The target is an archaeal protein containing a polymerase beta nucleotidyltransferase domain. Its site spans several helices and the neighboring loops and strand, mixing aromatic and aliphatic side chains with many charged ones.

Target sequence: MRGMYWEEEEGRRFRWRMMDERDREQVLTKVRELLEADNDVVLAVVHGSFLSGGPFRDLDIAVYVRGGVDALDKKIELERALEEATGLPVDVSVLNEAPAWFVRRALSNCKVLVERYPVLERLYLMSVDASTENVRD

The starting minibinder, 90 residues long: DDEELKYFIKLLKKLFRKLKKKPKKVKKEKKKGKKGKKTKKKEEKAKFILRIVFRHLHKFKRFYGKDPKNLEQYLRFKKEYKKIVKEVFR

A model of the two together, with the target as the first chain:
């Protein structure tokens, strides 16, 4: 019985949302500040539907992290912190271990939040060179 | 397409592995300290990982129409998810 209430609550939490441009910028300011403070984060971008200005269910963030960082643990850590700060579901993808098609997609249409040194162009070009034809459908 | 599916499957498997990684069967032999606080913190982490799994299972749905095996894979993940939810929230 309690598991049933959990799934209903998570369904409400992971709902379609609309947000005007001003509120989106306020969210991104909070995200930028949080990610800027994490020295493991070399690059952070927002991508996906939140960036597009239409309906969204979660905030899609991609990060590139310094060496020696466990990608799954960092994903979970950042998603908890960002959800706490924004009140929104956040999906963090760690580009260090992502396949080339994902890196290319995430970086081809994004807004940079953090870039400690110039890695974005290199990562993008490497993803184009390494990727196979991976267009869905 | 196949690579995106493989990516989602890998991620879900990693998340489930993280959820199933119970502390080793600890013989309840007189461990002192703040077990209550650590148990509550581990429970909250498990609940958060389940929220991650929930979202990714939802996103997995877009692969249903391409191959009946994708629905079978989804149902296996969903069954395991429900089992863990019952265990965490019993």
């Amino acid at each position: 019985m309690r598991g049933m209430y959990w799934e209903e609550e998570e369904g409400r939490r992971f709902r379609w949302r609309m947000m005007d441009e001003r509120d989106r910028e306020q969210v991104l300011t909070k995200v930028r500040e949080l990610l800027e403070a994490d020295n493991d984060v070399v690059l952070a971008v927002v991508h996906g539907s939140f960036l597009s200005g239409g309906p969204f269910r979660d905030l899609d963030i991609a990060v590139y992290v310094r060496g020696g960082v466990d990608a799954l643990d960092k994903k979970i850590e950042l998603e908890r912190a960002l959800e706490e700060a924004t009140g929104l579901p956040v999906d963090v993808s760690v580009l260090n271990e992502a396949p080339a098609w994902f890196v290319r997609r995430a970086l081809s249409n994004c807004k940079v939040l953090v870039e400690r040194y110039p890695v974005l162009e290199r990562l993008y070009l490497m993803s184009v060179d390494a990727s196979t034809e991976n267009v869905r459908d | 397409d196949d690579e995106e599916l493989k990516y989602f499957i890998k991620l879900l498997k990693k998340l489930f592995r993280k959820l199933k990684k119970k502390p080793k069967k600890v013989k309840k032999e007189k461990k002192k300290g703040k077990k209550g606080k650590k148990t509550k913190k581990k429970e909250e982490k498990a609940k958060f990982i389940l929220r991650i799994v929930f979202r990714h299972l939802h996103k997995f749905k877009r692969f249903y129409g391409k191959d009946p095996k994708n629905l079978e894979q989804y149902l296996r993940f969903k069954k395991e998810y429900k089992k863990i939810v019952k265990e965490v929230f019993r």

Binder helix 1 lay against the target's Pro99, Trp101 and Lys75. Helix 2 reached the target's Trp6, Phe14 and Ile76 and several acidic residues, while helix 3 also covered Trp6. All structures and binding effects here come from computation, not experiment. Each mutant was made from the best design so far, which I'll call the template.

Predicted binding after F54R, H56D and F89L was far worse than that of the starting template. Binder Phe54 had rested on the target's Glu10, Gly11 and Phe14; arginine kept only Glu10 and added a salt bridge to Glu7. The new Asp56 sat near the like-charged target Asp91, while Leu89 still touched target Trp6. Lost aromatic packing and repulsion were both plausible costs.

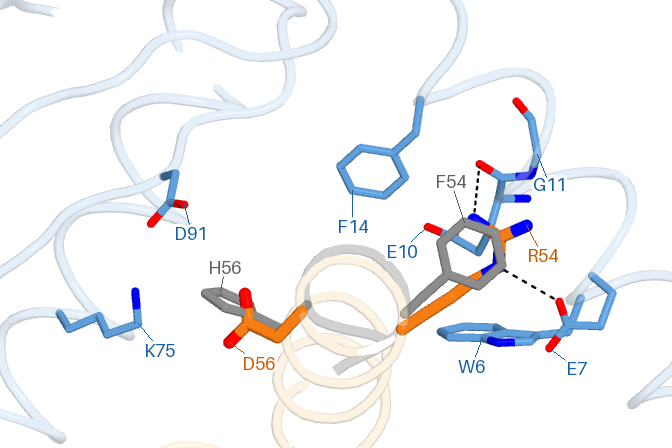
F54R and H56D, with old side chains gray, new ones orange, and target residues including Glu7, Phe14 and Asp91 blue. Only one of the repeated predictions is pictured each time, with dashes for its possible hydrogen bonds; the discussion ignores those that don't recur across predictions.

Binding-wise, the R51L/I52Y mutant was predicted to be severely impaired. Binder Arg51 had formed salt bridges with target Glu10 and Glu83, which leucine cannot do, and Ile52 had nestled against target Ile76, where tyrosine would need more room. The mutant could not be placed reliably, so these explanations rest on the old contacts.

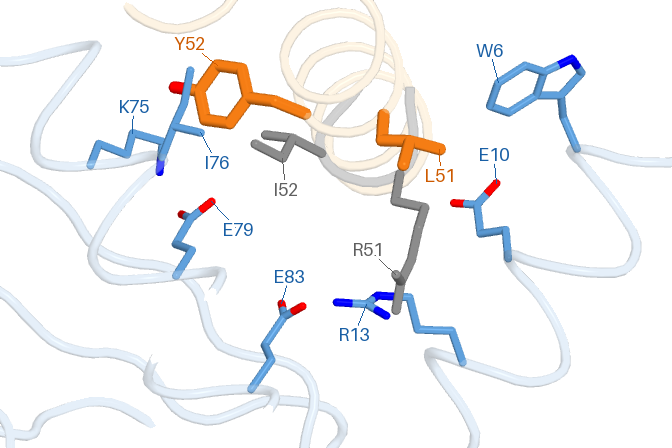
R51L and I52Y near the target's Trp6, Glu10, Ile76 and Glu83.

With R62Q and K78P, the binder was expected to bind much less avidly. Neither position had much target contact before or after, yet the binder shifted, and its Phe54 came off target Phe14. Proline lacks the backbone hydrogen that a helix uses for bonding, so distortion of helix 3 is a reasonable guess.

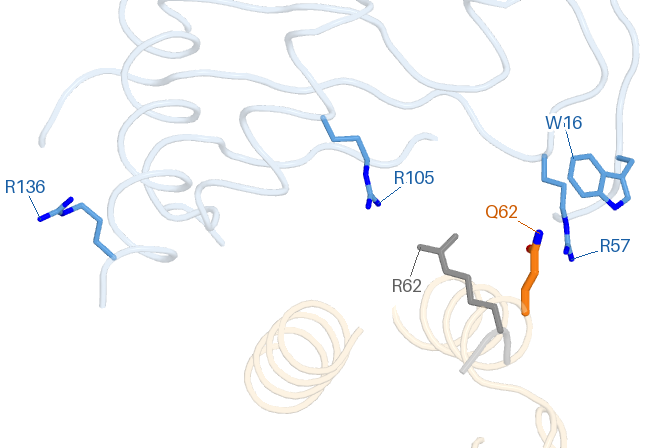
R62Q with the target's Trp16, Arg57, Arg105 and Arg136.

As a result of D1E, K18D and F48W, a great deal of computed affinity was lost. Binder Trp48 touched more of the target than phenylalanine had, adding Ile76 and Glu83, and Glu1 made no lasting contact. However, Asp18 gave up lysine's salt bridge to target Asp73, and binder Lys14 lost target Glu97. The charge reversal may have outweighed the extra packing.

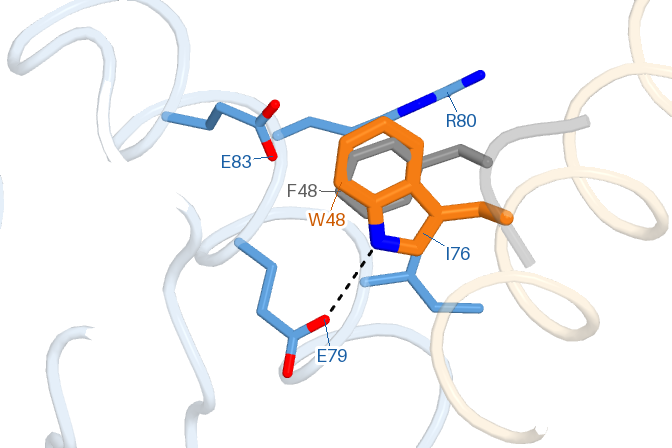
F48W beside the target's Ile76, Glu79, Arg80 and Glu83.

The mutant carrying K47D, R62Y and F89L underperformed the template in predicted binding. Binder Tyr62 found new contacts with target Phe14 and Arg57, but positions 47 and 89 both let go of target Trp6, and binder Phe54 lost target Gly11 and Phe14. Those losses probably exceeded what the tyrosine supplied.

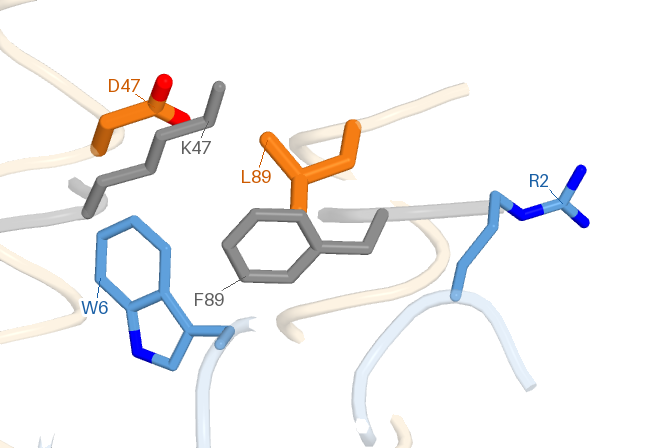
F89L and K47D with the target's Arg2 and Trp6.

K14Y with R51I seemed to diminish modelled affinity sharply. Binder Lys14 had paired with target Glu97, and Arg51 with target Glu10 and Glu83. No trustworthy complex emerged, but neither replacement carries a charge, so the loss of those salt bridges was a likely cause.

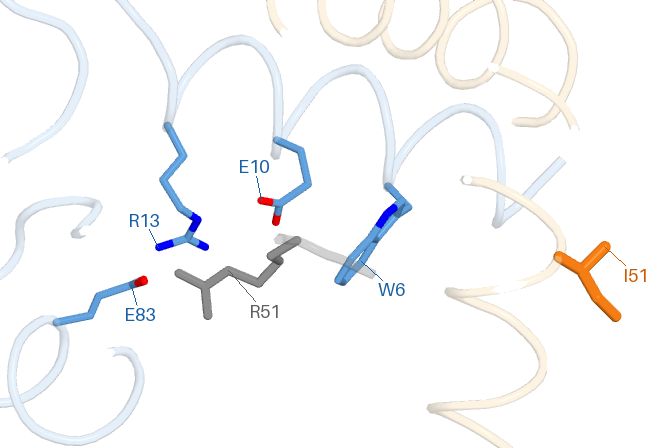
R51I overlaid on the template's pose, with target Trp6, Glu10, Arg13 and Glu83.

After E3L and Y7M, computed binding was far weaker than the template's. Binder Glu3 and Tyr7 had both leaned on target Trp101, with the tyrosine also covering Pro99. The new contacts were uncertain, though a flexible methionine may be a poor substitute for a flat ring against proline and tryptophan.

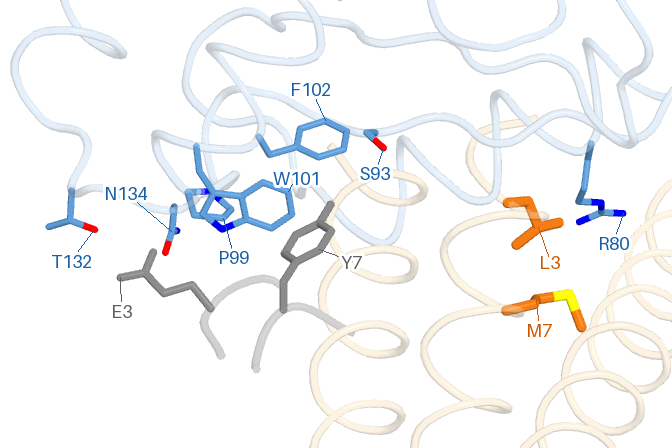
Y7M and E3L overlaid on the template's pose, near target Pro99, Trp101 and Phe102.

The F48Y/K59R mutant was impaired in predicted binding. Binder Arg59 kept lysine's salt bridges to target Asp58 and Asp91 and added Asp60. Tyr48 stayed on target Arg80 but traded packing against Glu79 for a hydrogen bond to Glu84, and binder Lys14 lost target Glu97. These mixed changes did not clearly explain the decline.

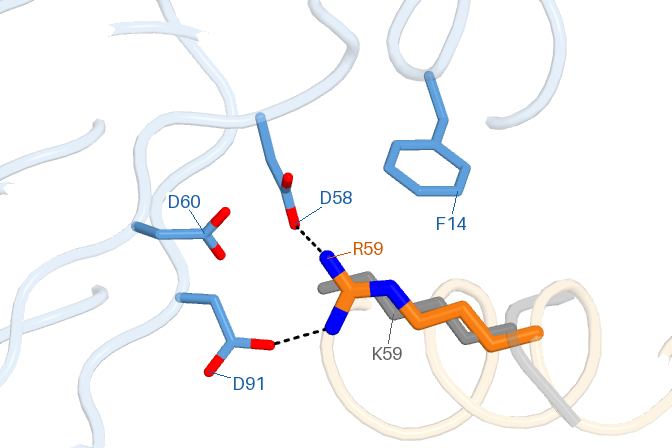
K59R among the target's Phe14, Asp58, Asp60 and Asp91.

With E3P, K18R and K45L, the binder was predicted to bind more avidly. Its Arg18 preserved the salt bridge to target Asp73 while packing against Leu72 instead of Ile76. Pro3 stayed on target Trp101, near the start of the binder's helix, where proline is usually tolerated, and position 45 remained marginal. No single substitution could be credited, and all three went into the new template.

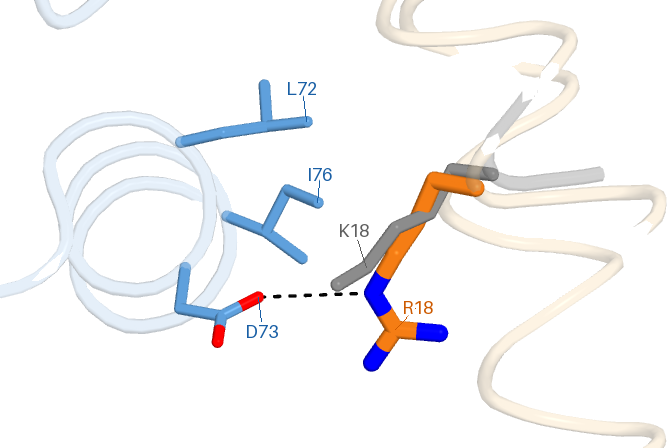
K18R with the target's Leu72, Asp73 and Ile76.

As a result of Y7S, K47E and Y81W, predicted affinity fell steeply, and no dependable arrangement was found. Serine was probably too small to replace binder Tyr7 against target Pro99 and Trp101. Binder Tyr81 had also hydrogen-bonded to target Trp6, which Lys47 by then only grazed, so the damage may have had several sources.

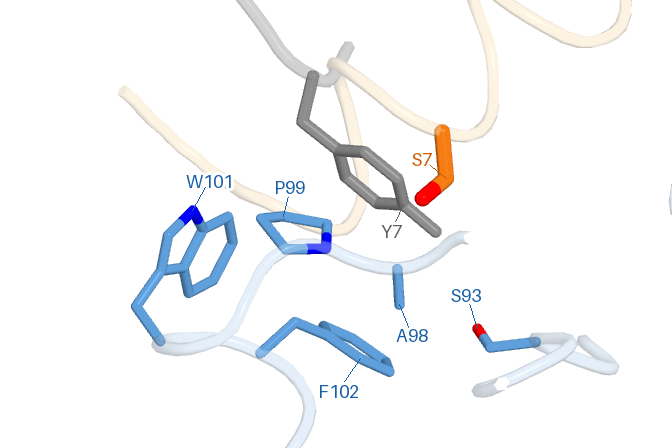
Y7S overlaid on the template's pose, with target Pro99, Trp101 and Phe102.

The binder carrying L50E and I52M fell far short of the template in modelled binding. Its Glu50 still touched target Trp6, but put a charge where leucine had offered a nonpolar surface. Met52 lost isoleucine's hold on target Ile76, as did the unchanged binder Ile49, suggesting that this hydrophobic patch had loosened.

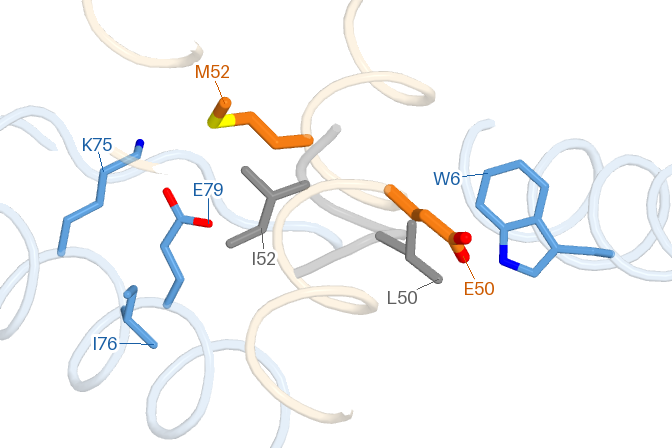
I52M and L50E with the target's Trp6, Lys75, Ile76 and Glu79.

Y7L and R90E together appeared to cut computed affinity drastically, leaving the binder's placement unclear. Its Arg90 had only brushed target Arg2, so I would suspect the removal of the Tyr7 ring from target Pro99 and Trp101. That fits the methionine and serine mutants too, although none changed position 7 alone.

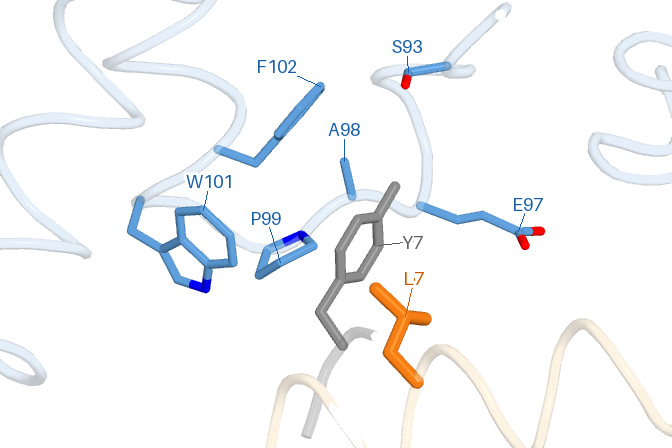
Y7L near the target's Ala98, Pro99, Trp101 and Phe102.

Predicted binding after K14Q and K47F was worse than the template's. Binder Phe47 settled against target Trp6 more fully than lysine had, but Gln14 could not keep the salt bridge to target Glu97. Binder Ile52 also slipped off target Ile76, and the added aromatic contact apparently did not compensate.

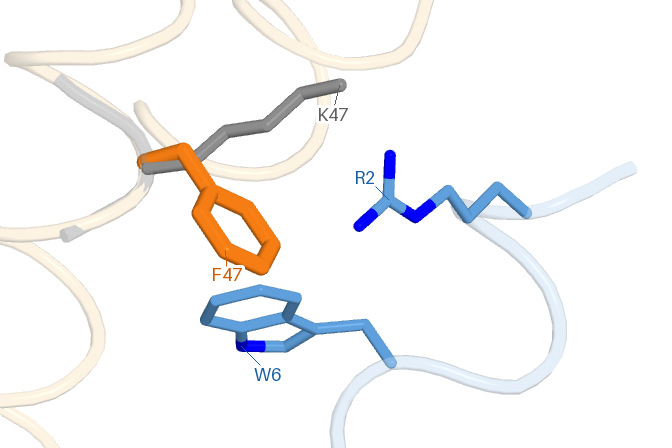
K47F beside the target's Arg2 and Trp6.

Binding-wise, the F8A/R62E mutant was predicted to be improved. In the template, binder Arg62 had sat close to target Arg57, and glutamate turned that repulsion into a salt bridge. This is the likeliest explanation, since position 8 had no persistent target contact either way, although an indirect effect of alanine remained possible. Both substitutions were carried into the template.

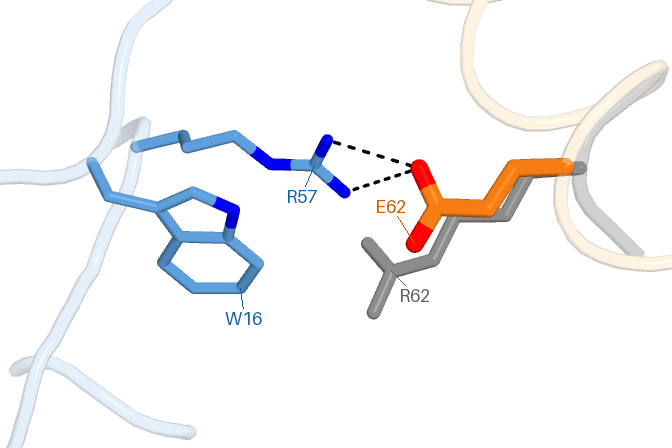
R62E with the target's Trp16 and Arg57.

With I52M and H58Y, the binder was expected to hold the target far less tightly. Its Ile52 had contacted target Ile76, and His58 had contacted target Phe14. The mutant's geometry was too uncertain to interpret, but methionine may again have failed to reproduce isoleucine's fit.

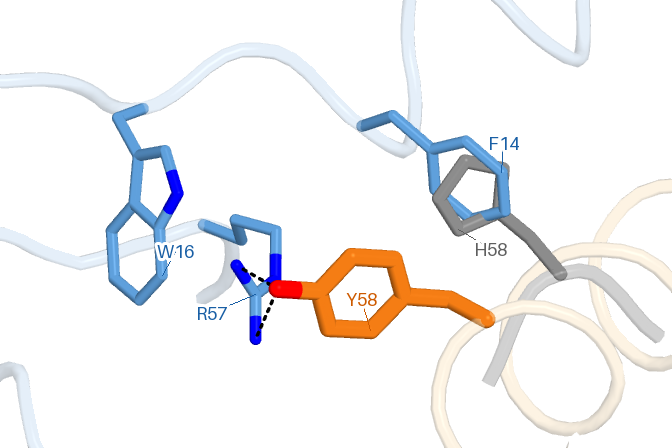
H58Y near the target's Phe14, Trp16 and Arg57.

I52L and F54V resulted in a large loss of predicted affinity, with no reliable bound structure. Valine would offer much less surface than binder Phe54 had laid across target Glu10, Gly11 and Phe14. Leucine branches differently from isoleucine, so even that conservative substitution may have disturbed packing against target Ile76.

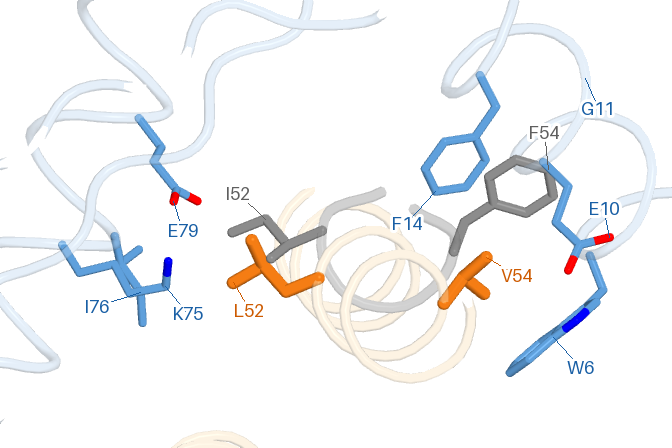
F54V and I52L with the target's Glu10, Gly11, Phe14 and Ile76.

The mutant carrying R51K, H58Y and F89L greatly underperformed the template in computed binding. Binder Lys51 paired with target Glu79 and Glu83 but lost arginine's contacts with Trp6 and Glu10, and Leu89 also left target Trp6. Tyr58 kept target Phe14 and gained a hydrogen bond to Arg57, yet the binder as a whole shifted. Positive charge alone may not have been enough at position 51.

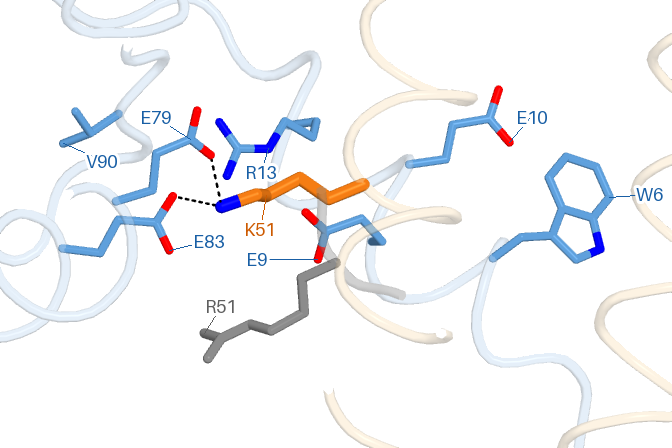
R51K among the target's Trp6, Glu10, Arg13, Glu79 and Glu83.

The best design overall carried E3P, F8A, K18R, K45L and R62E. It was predicted to bind better than the starting design, and its interface was modelled with confidence.

Final sequence: DDPELKYAIKLLKKLFRRLKKKPKKVKKEKKKGKKGKKTKKKEELAKFILRIVFRHLHKFKEFYGKDPKNLEQYLRFKKEYKKIVKEVFR

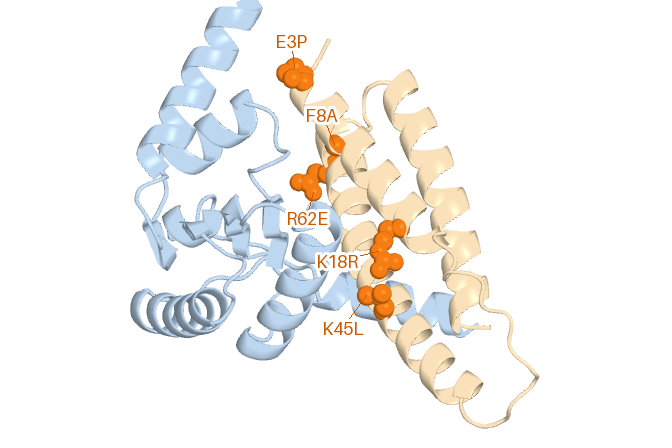
The final complex, with the target pale blue, the binder pale orange and side chains that differ from the start as orange spheres.

For this target, the predictions favored nonpolar packing surrounded by matched charges, though the substitutions always came in groups, so each preference is an inference. On the binder, that meant aromatic rings at position 7, against target Pro99 and Trp101, and at 54, against target Gly11 and Phe14. It also meant isoleucines at 49 and 52 against target Ile76, Phe48 against target Glu79 and Arg80, and Leu50, Tyr81, Val85 and Phe89 around target Trp6.

The favored binder charges were arginine at 51 for target Glu10 and Glu83, positive side chains at 18, 55 and 59 for the target's Asp73, Glu79 and Asp58/Asp91 respectively, and glutamates at 4 and 62 for target Arg105 and Arg57. The predictions argued against removing those rings, reshaping Ile52, replacing Arg51, putting acidic residues beside the target's Trp6 or its aspartates, and introducing proline well inside a helix.